# Substitutions in a Minibinder for a PTS Sugar Transporter Subunit IIA

The target is PTS sugar transporter subunit IIA from Sutterellaceae.

Target sequence: MNTVASLLTLDSVALDLDLSSRKRVFEEAALLLEKNVGISHQAVFDALNARERLGSTCVGGSVAIPHGRIEGIDEMAVAILRTRSTVEMGSIDNRMARLFFVIAIPQNDAENYLDVLRQVATMLQDRDFKDKLLTAKTPMELCQLIGGWNPPESTDDTNDETSEEN

Starting binder, 78 residues: SFREAYRELAAEDPDIAFDLAVNLLLAQIRFTQEGAREEFDEAFDAAVEYLEAVRGRLSPRSYRALSAFAEELRRRAQ

The predicted pose of the binder on its target:
Amino acid sequence: MNTVASLLTLDSVALDLDLSSRKRVFEEAALLLEKNVGISHQAVFDALNARERLGSTCVGGSVAIPHGRIEGIDEMAVAILRTRSTVEMGSIDNRMARLFFVIAIPQNDAENYLDVLRQVATMLQDRDFKDKLLTAKTPMELCQLIGGWNPPESTDDTNDETSEEN
Amino acid sequence: SFREAYRELAAEDPDIAFDLAVNLLLAQIRFTQEGAREEFDEAFDAAVEYLEAVRGRLSPRSYRALSAFAEELRRRAQ
Repeated sequence: MNTVASLLTLDSVALDLDLSSRKRVFEEAALLLEKNVGISHQAVFDALNARERLGSTCVGGSVAIPHGRIEGIDEMAVAILRTRSTVEMGSIDNRMARLFFVIAIPQNDAENYLDVLRQVATMLQDRDFKDKLLTAKTPMELCQLIGGWNPPESTDDTNDETSEEN
Repeated sequence: SFREAYRELAAEDPDIAFDLAVNLLLAQIRFTQEGAREEFDEAFDAAVEYLEAVRGRLSPRSYRALSAFAEELRRRAQ
């Protein structure tokens, strides 16, 4: 199972982009993934557009998770883009984003994809962490923020010796 | 209606059904984050209704994954 941090490299993060349309953001993301992991940029661009036409992947707080299933890849790939100004993502709902977690997904990888979505959703519940992502000054800083992120305490504690009642 | 349009699109392809279900569940996250609880509950119930309506178009593995995702979203909203 891959985590968001394990899918990132410095070369897959682009900040302060002067892009103002969804089409331009998706094209830039597709080119970035082609350069860094060898996925056809046309395949990525087409998959992102096809998926987004079903409804925007905005999750609030100026963040979107554009994604698409791509034949012929073995591993999920992620790119993170941030634009200088917000971009309108959907003609149906007029939602806006400026931080984009772009995900290229192997066919039939539903559980792994939903695990990544779950992690991003959990990060976004932390308003201070989201603000750090939106204001990170370099790709290195952004990767370090994500690499250092720990999910909040969960119900996967293994014994009663750590019980809050004590 | 919007739900009817989604169901018609999903009838053609189980991958479309999966993607539409994910889209509806992602939209519900926004309502929780914006503090609109009553709007979240109504929209979330509609998303679950859609998921059940397209269940027969999904693989069992995909349905279980989406159902688990939906349950996690409801838990966090509480």

Nobody has measured binding here: the structures and the effects described below all come from a structure prediction model.

## Isoleucine 16 to leucine, asparagine 23 to glutamine, arginine 61 to lysine

The starting design is the first incumbent, the design each mutant must beat. On its helix 2, Ile16 has no steady contact with the target, while the Asn23 side chain hydrogen-bonds to the backbone of the target's Leu54 and rests on Gly55. On helix 4, Arg61 forms a salt bridge with the target's Glu111. The mutant changes isoleucine 16 to leucine, asparagine 23 to glutamine and arginine 61 to lysine.

Is predicted binding to the target diminished in this variant? Yes, diminished. The model gives no dependable placement for the mutant, so its new contacts can't be read. Glutamine's extra length may suit the spot beside Gly55 poorly, but the three substitutions aren't separated.

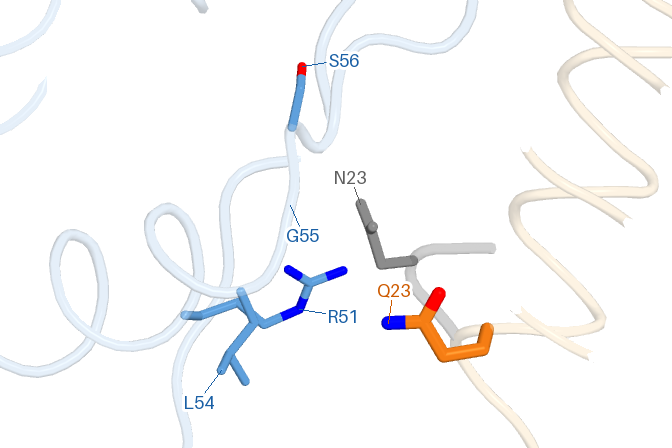
Asparagine 23 to glutamine, with the old side chain in gray, the new one in orange and the target's Arg51, Leu54, Gly55 and Ser56 in blue. Throughout, dashed lines are the polar contacts of just the one model drawn; the text follows the consensus of the predictions, so the two can differ.

## Phenylalanine 18 to serine, arginine 30 to tyrosine, serine 62 to valine, phenylalanine 69 to valine

On helix 2, Phe18 packs against the target's Arg69, Ala110, Tyr113 and Leu114, and Arg30 lies along Val59 and Arg95, close to the latter's like charge. On helix 4, Ser62 only grazes Ala110, while Phe69 covers Leu114 and Leu117. The mutant takes phenylalanine 18 to serine, arginine 30 to tyrosine, serine 62 to valine and phenylalanine 69 to valine.

Should I expect this set to boost binding? No, expect a decline, by the model's reckoning. The interface can't be resolved with confidence. A likely contributor is the loss of two large aromatic side chains from a greasy part of the target.

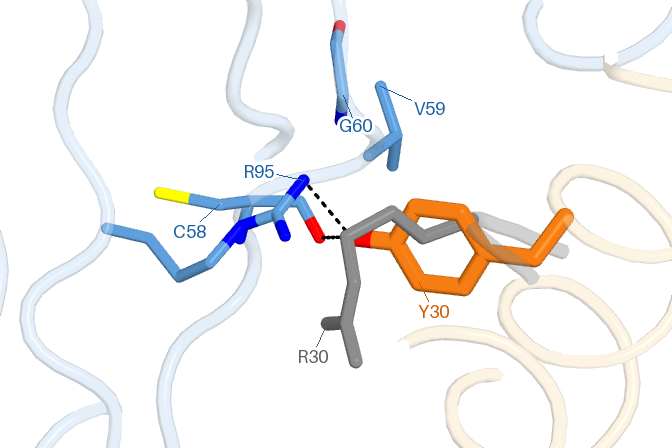
Arginine 30 to tyrosine, near the target's Cys58, Val59, Gly60 and Arg95.

## Tyrosine 6 to phenylalanine

In the incumbent, still the starting design, the side chain of Tyr6 on helix 1 hydrogen-bonds to the backbone of the target's Leu54. This mutant carries a single substitution, tyrosine 6 to phenylalanine, which removes only the hydroxyl group.

Is predicted binding impaired by it? Yes, impaired. No trustworthy pose emerges, but the simplest inference is that phenylalanine can't replace the hydrogen bond to Leu54.

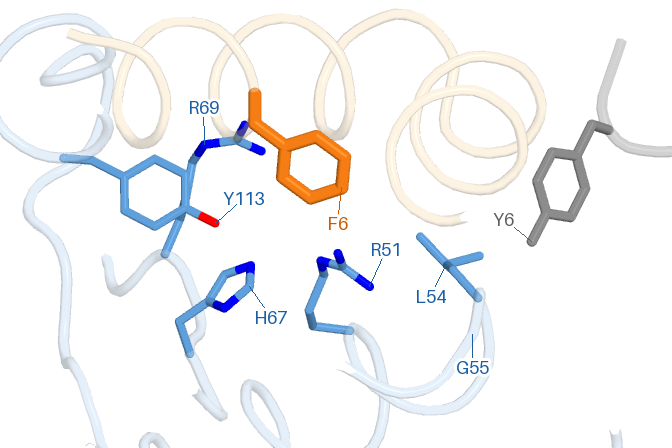
Tyrosine 6 to phenylalanine, the variant laid onto the earlier design's pose, with the target's Arg51, Leu54, Arg69 and Tyr113 among the residues drawn.

## Aspartate 19 to threonine, alanine 65 to asparagine, phenylalanine 69 to tyrosine, arginine 76 to tyrosine

Asp19 on helix 2 forms a salt bridge with the target's Arg69. On helix 4, Ala65 lightly brushes Glu111 and Leu114, Phe69 packs on Leu114 and Leu117, and Arg76 hydrogen-bonds to Thr122. The mutant takes aspartate 19 to threonine, alanine 65 to asparagine, phenylalanine 69 to tyrosine and arginine 76 to tyrosine.

Is binding to the target diminished in this variant? Yes, the prediction is weaker binding. The new contacts remain unclear. Uncharged threonine can't form a salt bridge with Arg69, which may be part of the cost.

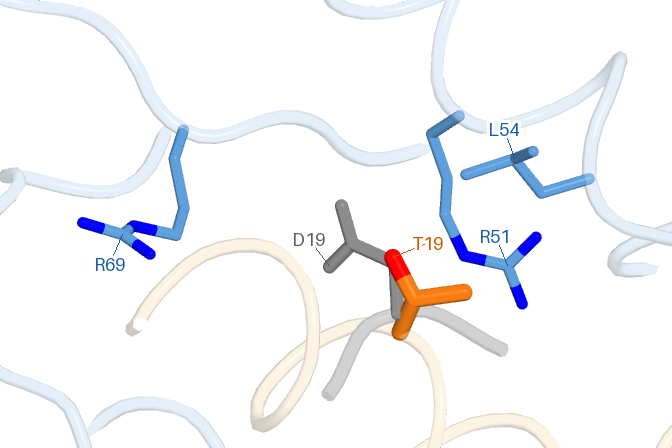
Aspartate 19 to threonine, beside the target's Arg51, Leu54 and Arg69.

## Tyrosine 6 to phenylalanine, aspartate 19 to glutamate, asparagine 23 to glutamine, arginine 61 to glutamate

Four contacts of the starting design are altered together: the hydrogen bonds from Tyr6 and Asn23 to the backbone of the target's Leu54, and the salt bridges from Asp19 to Arg69 and from Arg61 to Glu111. The substitutions are tyrosine 6 to phenylalanine, aspartate 19 to glutamate, asparagine 23 to glutamine and arginine 61 to glutamate.

Should I expect a boost in binding? No, a decline is predicted. The model can't settle the mutant's position. Glutamate 61 would put a negative charge where the incumbent's arginine met the target's negative Glu111, a plausible source of repulsion. Tyrosine 6 to phenylalanine also lowers the prediction on its own.

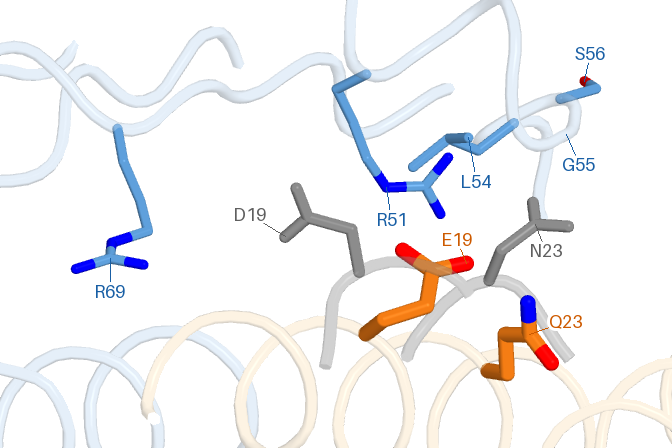
Aspartate 19 to glutamate and asparagine 23 to glutamine, with the target's Arg51, Leu54, Gly55, Ser56 and Arg69.

## Leucine 26 to phenylalanine, arginine 30 to leucine, leucine 66 to lysine

Leu26 on helix 2 packs on the target's Thr57, Val59 and Leu117. Arg30 lies on Val59 and Arg95, and Leu66 on helix 4 sits against Leu114. The mutant takes leucine 26 to phenylalanine, arginine 30 to leucine and leucine 66 to lysine.

Is predicted binding impaired by the trio? Yes, and severely. No reliable contacts can be listed. Lysine 66 places a charge where a greasy side chain met Leu114, a probable part of the problem, though the trial can't isolate it.

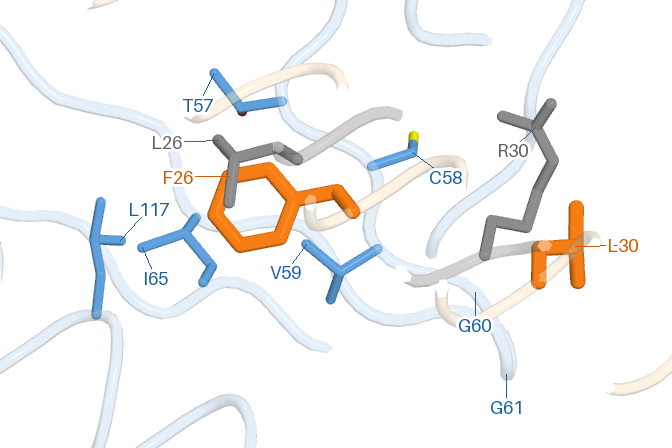
Leucine 26 to phenylalanine and arginine 30 to leucine, the variant laid onto the earlier design's pose, near the target's Thr57, Val59, Ile65 and Leu117.

## Leucine 25 to isoleucine, glutamine 28 to phenylalanine, glycine 56 to proline, alanine 65 to aspartate

Leu25 and Gln28 on helix 2 and Gly56 on helix 3 have no steady target contact in the starting design, and Ala65 on helix 4 only skims the target's Glu111 and Leu114. The mutant takes leucine 25 to isoleucine, glutamine 28 to phenylalanine, glycine 56 to proline and alanine 65 to aspartate.

Is binding to the target diminished in this variant? No; it is predicted to be enhanced, and all four substitutions carry forward. The new residues themselves gain no firm contact. Elsewhere, the binder's Glu72 gains a salt bridge with Arg118 and Phe69 reaches Ala121, while Val22 loses Tyr113 and Leu26 loses Leu117. These mixed changes don't show which substitution helps.

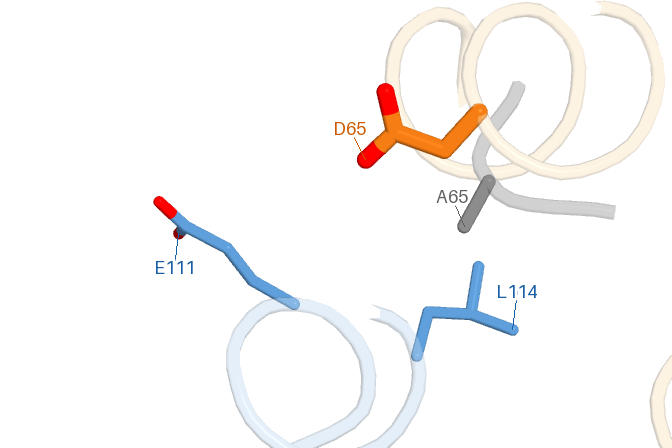
Alanine 65 to aspartate, near the target's Glu111 and Leu114.

## Leucine 26 to phenylalanine

Leu26 in the new incumbent packs on the target's Thr57 and Val59. This mutant changes only that residue, leucine 26 to phenylalanine.

Should I expect it to boost binding? Yes, a boost is likely in the model's view, and phenylalanine 26 is kept. It touches Thr57, Val59, Ile65, His67 and Leu117, presumably because the larger aromatic ring covers more greasy surface. The binder also shifts: Arg3 gains salt bridges with Glu111 and Asp115 and a hydrogen bond to Asn112, while Asp19 gives up its salt bridge with Arg69.

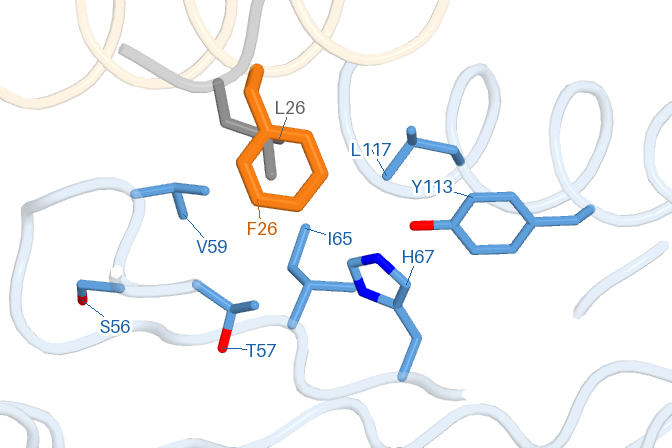
Leucine 26 to phenylalanine, with the target's Thr57, Val59, Ile65, His67 and Leu117 among the residues drawn.

## Phenylalanine 2 to isoleucine, arginine 3 to tyrosine, alanine 21 to glutamate, phenylalanine 28 to leucine

In the shifted incumbent, Phe2 on helix 1 packs on the target's Leu114 and Arg118, and its neighbor Arg3 holds Glu111, Asn112 and Asp115. On helix 2, Ala21 meets Leu114 and Phe28 meets Ala121. The mutant takes phenylalanine 2 to isoleucine, arginine 3 to tyrosine, alanine 21 to glutamate and phenylalanine 28 to leucine.

Is predicted binding impaired by these substitutions? Yes, heavily. The mutant's pose is too uncertain to interpret. Tyrosine 3 lacks the positive charge that pairs with Glu111 and Asp115, which probably contributes.

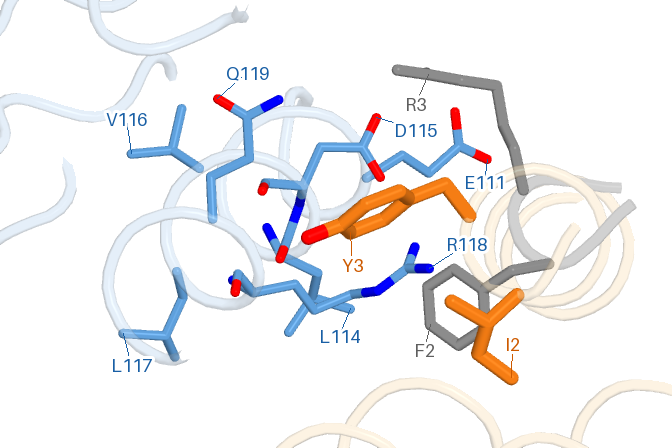
Arginine 3 to tyrosine and phenylalanine 2 to isoleucine, the variant laid onto the earlier design's pose, near the target's Glu111, Leu114, Asp115 and Arg118.

## Tyrosine 6 to phenylalanine, glutamate 12 to aspartate, isoleucine 25 to leucine, glutamine 78 to arginine

Tyr6 now packs on the target's Glu111 and Leu114, and Ile25 on Leu117. Glu12 and Gln78, both in loops, have no steady target contact. The mutant takes tyrosine 6 to phenylalanine, glutamate 12 to aspartate, isoleucine 25 to leucine and glutamine 78 to arginine.

Is binding to the target diminished in this variant? Yes, diminished, the model predicts. The binder shifts, phenylalanine 6 loses its contacts, leucine 25 moves from Leu117 to Arg118, and Arg3 loses its salt bridge with Glu111. That lost charge pairing may matter, but no single substitution can be blamed.

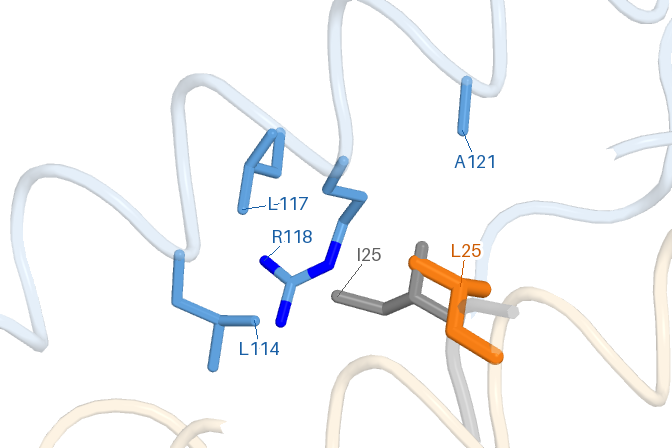
Isoleucine 25 to leucine, with the target's Leu114, Leu117, Arg118 and Ala121.

## Arginine 3 to lysine, arginine 7 to glutamine, isoleucine 29 to tyrosine

On helix 1, Arg3 holds the target's Glu111, Asn112 and Asp115, and Arg7 forms a second salt bridge with Glu111. On helix 2, Ile29 packs on Val59 and Ala121. The mutant takes arginine 3 to lysine, arginine 7 to glutamine and isoleucine 29 to tyrosine.

Should I expect a boost in binding? No, expect a steep decline, if the model is right. Lysine 3 merely grazes Leu114, glutamine 7 keeps a hydrogen bond to Glu111, and tyrosine 29 moves to Gln125. Losing the salt bridges to the acidic residues is a likely reason.

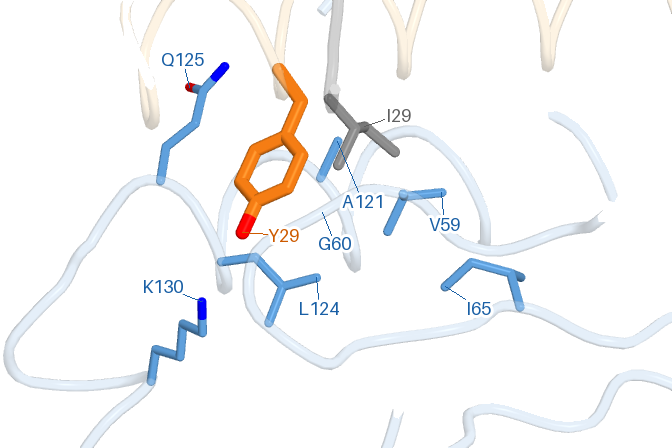
Isoleucine 29 to tyrosine, with the target's Val59, Ala121 and Gln125 among the residues drawn.

## Arginine 3 to lysine

Here arginine 3 to lysine stands alone. The incumbent's arginine has salt bridges with the target's Glu111 and Asp115 and a hydrogen bond to Asn112.

Is predicted binding impaired by it? Yes, badly. Lysine 3 keeps only the salt bridge with Asp115. It has the same charge, but its smaller polar group probably can't serve all three partners. Contacts farther away also vanish, including the hydrogen bond from Arg76 to Thr122.

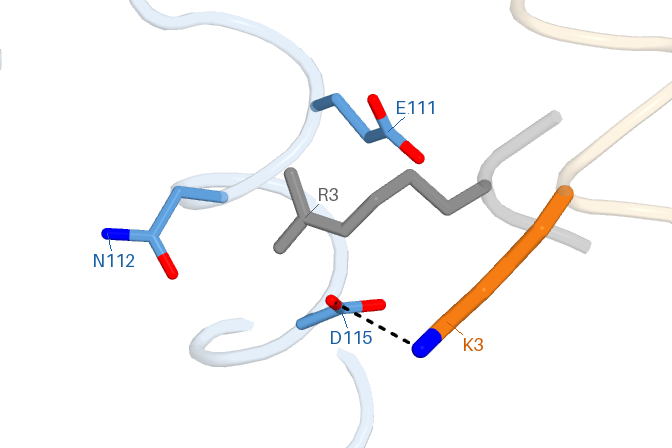
Arginine 3 to lysine, beside the target's Glu111, Asn112 and Asp115.

## Arginine 3 to lysine, arginine 7 to glycine, alanine 21 to serine, arginine 30 to leucine

Arg3 and Arg7 pair with the target's acidic residues as before, and Ala21 packs on Leu114. The side chain of Arg30 now hydrogen-bonds to the backbone of Ser56 and Cys58. The mutant takes arginine 3 to lysine, arginine 7 to glycine, alanine 21 to serine and arginine 30 to leucine.

Is binding to the target diminished in this variant? Yes, greatly, according to the prediction. The model offers no firm pose. Arginine 3 to lysine is already very costly alone, so the other three can't be judged, though leucine 30 can't make arginine's hydrogen bonds.

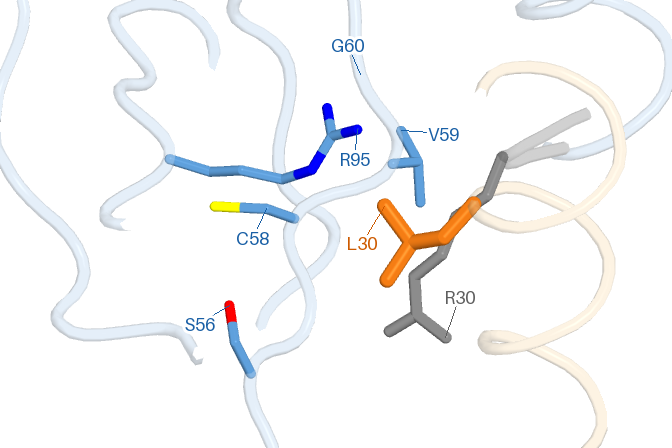
Arginine 30 to leucine, near the target's Ser56, Cys58, Val59, Gly60 and Arg95.

## Phenylalanine 18 to serine, isoleucine 25 to tryptophan, glutamine 33 to serine

All three residues sit on helix 2. Phe18 packs on the target's Arg69, Ala110 and Tyr113, and Ile25 on Leu117. Gln33 rests on Gly60 and hydrogen-bonds to Lys130 and to the backbone of Leu124. The mutant takes phenylalanine 18 to serine, isoleucine 25 to tryptophan and glutamine 33 to serine.

Should I expect a boost in binding? No, a decline is predicted. Tryptophan 25 does spread over Leu117, Arg118 and Ala121, but serine 18 and serine 33 hardly reach the target. Their small size probably outweighs the gain.

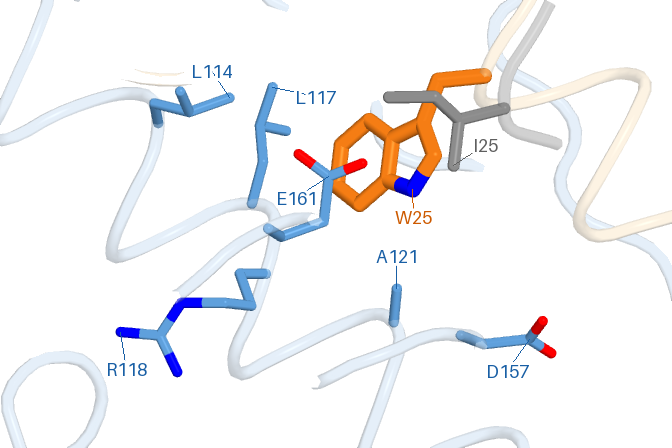
Isoleucine 25 to tryptophan, the old binder laid onto the new pose, with the target's Leu117, Arg118 and Ala121 among the residues drawn.

## Tyrosine 6 to phenylalanine, leucine 20 to arginine, alanine 53 to glutamate

Tyr6 packs on the target's Glu111 and Leu114. Leu20 on helix 2 and Ala53 on helix 3 have no steady target contact. The mutant takes tyrosine 6 to phenylalanine, leucine 20 to arginine and alanine 53 to glutamate.

Is predicted binding impaired by this set? Not at all; it's enhanced, and all three substitutions join the incumbent. Phenylalanine 6 adds Ala110 to its contacts, a reasonable fit for a greasy ring, although Arg3 loses its salt bridge with Glu111. Arginine 20 and glutamate 53 still touch nothing steadily, and their share is unknown.

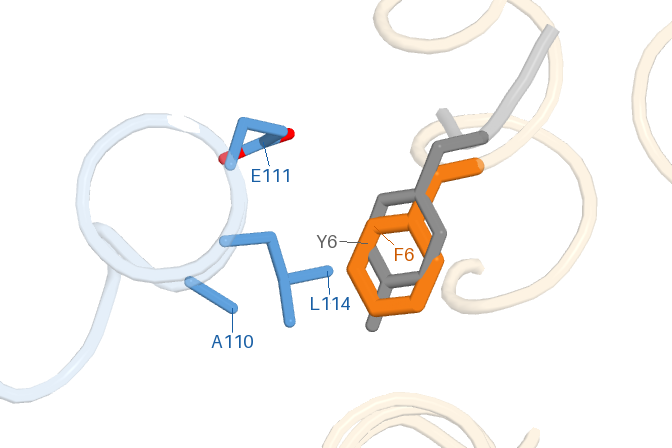
Tyrosine 6 to phenylalanine, with the target's Ala110, Glu111 and Leu114.

## Phenylalanine 2 to aspartate, glutamate 34 to alanine, arginine 61 to glutamate, arginine 64 to histidine

Phe2 packs on the target's Leu114, and Glu34 on helix 2 forms a salt bridge with Arg95. Arg61 and Arg64 on helix 4 have no steady target contact in this incumbent. The mutant takes phenylalanine 2 to aspartate, glutamate 34 to alanine, arginine 61 to glutamate and arginine 64 to histidine.

Is binding to the target diminished in this variant? Yes, the predicted loss is large. None of the four new residues holds the target, and the shifted binder loses Arg3's contacts with Asn112 and Asp115. Alanine 34 can't pair with the positive Arg95, one likely factor among several.

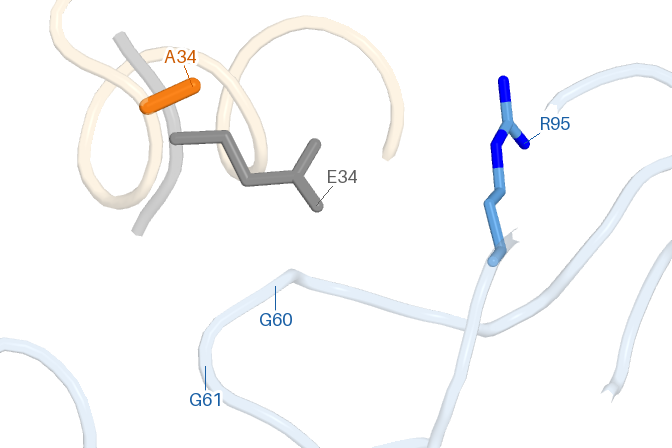
Glutamate 34 to alanine, near the target's Gly60, Gly61 and Arg95.

## Phenylalanine 6 to methionine, isoleucine 25 to leucine, glutamate 34 to isoleucine, aspartate 65 to threonine

Phe6 packs on the target's Ala110, Glu111 and Leu114, Ile25 on Leu117, and Glu34 pairs with Arg95. Asp65 has no steady contact. The mutant takes phenylalanine 6 to methionine, isoleucine 25 to leucine, glutamate 34 to isoleucine and aspartate 65 to threonine.

Should I expect a boost in binding? No, expect a marked decline, on the model's evidence. The binder moves; threonine 65 gains Leu114, but the other three new residues lose the target. Isoleucine 34 has no charge to offer Arg95, which may add to the loss.

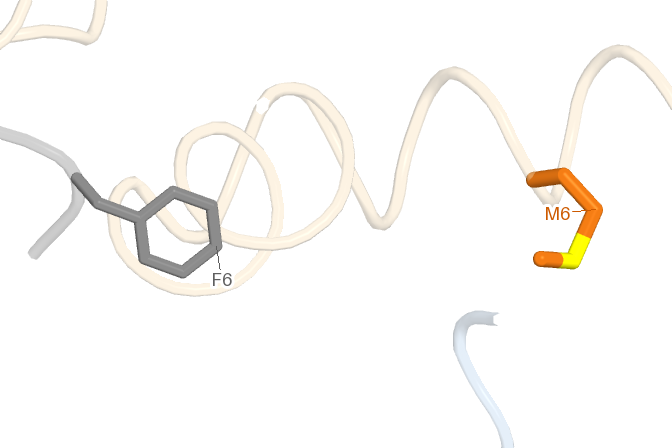
Phenylalanine 6 to methionine, the old binder laid onto the new pose; no target residue is close enough to be drawn.

## Aspartate 19 to glutamate

Asp19 on helix 2 no longer has a steady target contact in the incumbent. This mutant changes aspartate 19 to glutamate and nothing else.

Is predicted binding impaired by it? No, it's preserved, at about the same level, and the incumbent stays as it is. Glutamate 19 finds no steady contact either. Two contacts by other binder residues fade, Phe18 with Arg69 and Gln33 with Val59. Keeping the same charge at a position off the interface plausibly changes little.

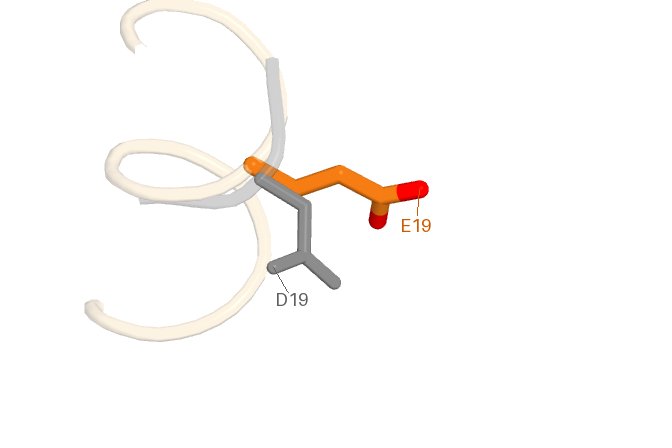
Aspartate 19 to glutamate; no target residue is close enough to be drawn.

## The best design

The overall best is the incumbent with phenylalanine 6, arginine 20, isoleucine 25, phenylalanine 26, phenylalanine 28, glutamate 53, proline 56 and aspartate 65. Its predicted binding is far better than the starting design's.

Final sequence: SFREAFRELAAEDPDIAFDRAVNLIFAFIRFTQEGAREEFDEAFDAAVEYLEEVRPRLSPRSYRDLSAFAEELRRRAQ

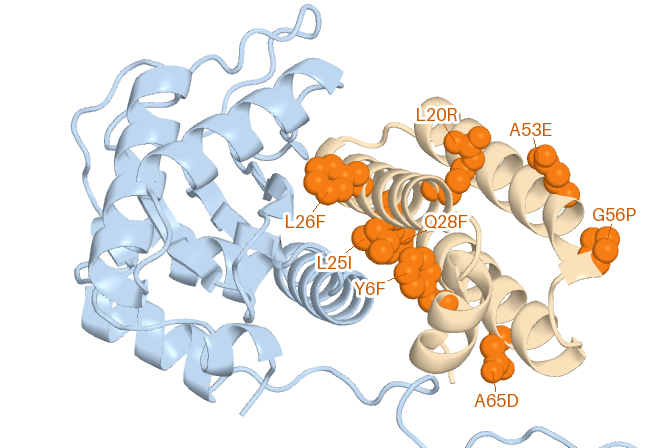
The whole final complex, with the target in pale blue, the binder in pale orange and the side chains that differ from the start as orange spheres.

## What this target wants from a binder

The predictions favor an arginine at binder position 3, facing the target's Glu111, Asn112 and Asp115. This is the best-supported lesson about charge, because even lysine, tested alone, is much worse. Arginine 7 also faces Glu111, but its replacements were only tried alongside lysine 3.

They also favor broad, greasy side chains along the target's Leu114, Leu117, Ala121 and Val59. Phenylalanine 26 has the clearest support, improving the prediction as a single substitution once the first improved set is in place. Phenylalanine at 2 and 18 and isoleucine at 25 and 29 fit the same picture, though their replacements always came in groups. Position 6 depends on context: phenylalanine loses to tyrosine in the starting design, yet belongs to the set that later improves it.

At the other end of helix 2, the model favors arginine 30, glutamine 33 and glutamate 34, which meet the loop around Gly60, the nearby Arg95 and Lys130. Every mutant that changes one of them fares worse, but never in isolation.

What to avoid, then, is trimming arginine 3, putting small or polar residues where phenylalanines pack, and dropping the negative charge opposite Arg95. Position 19 tolerates either acid in the final setting.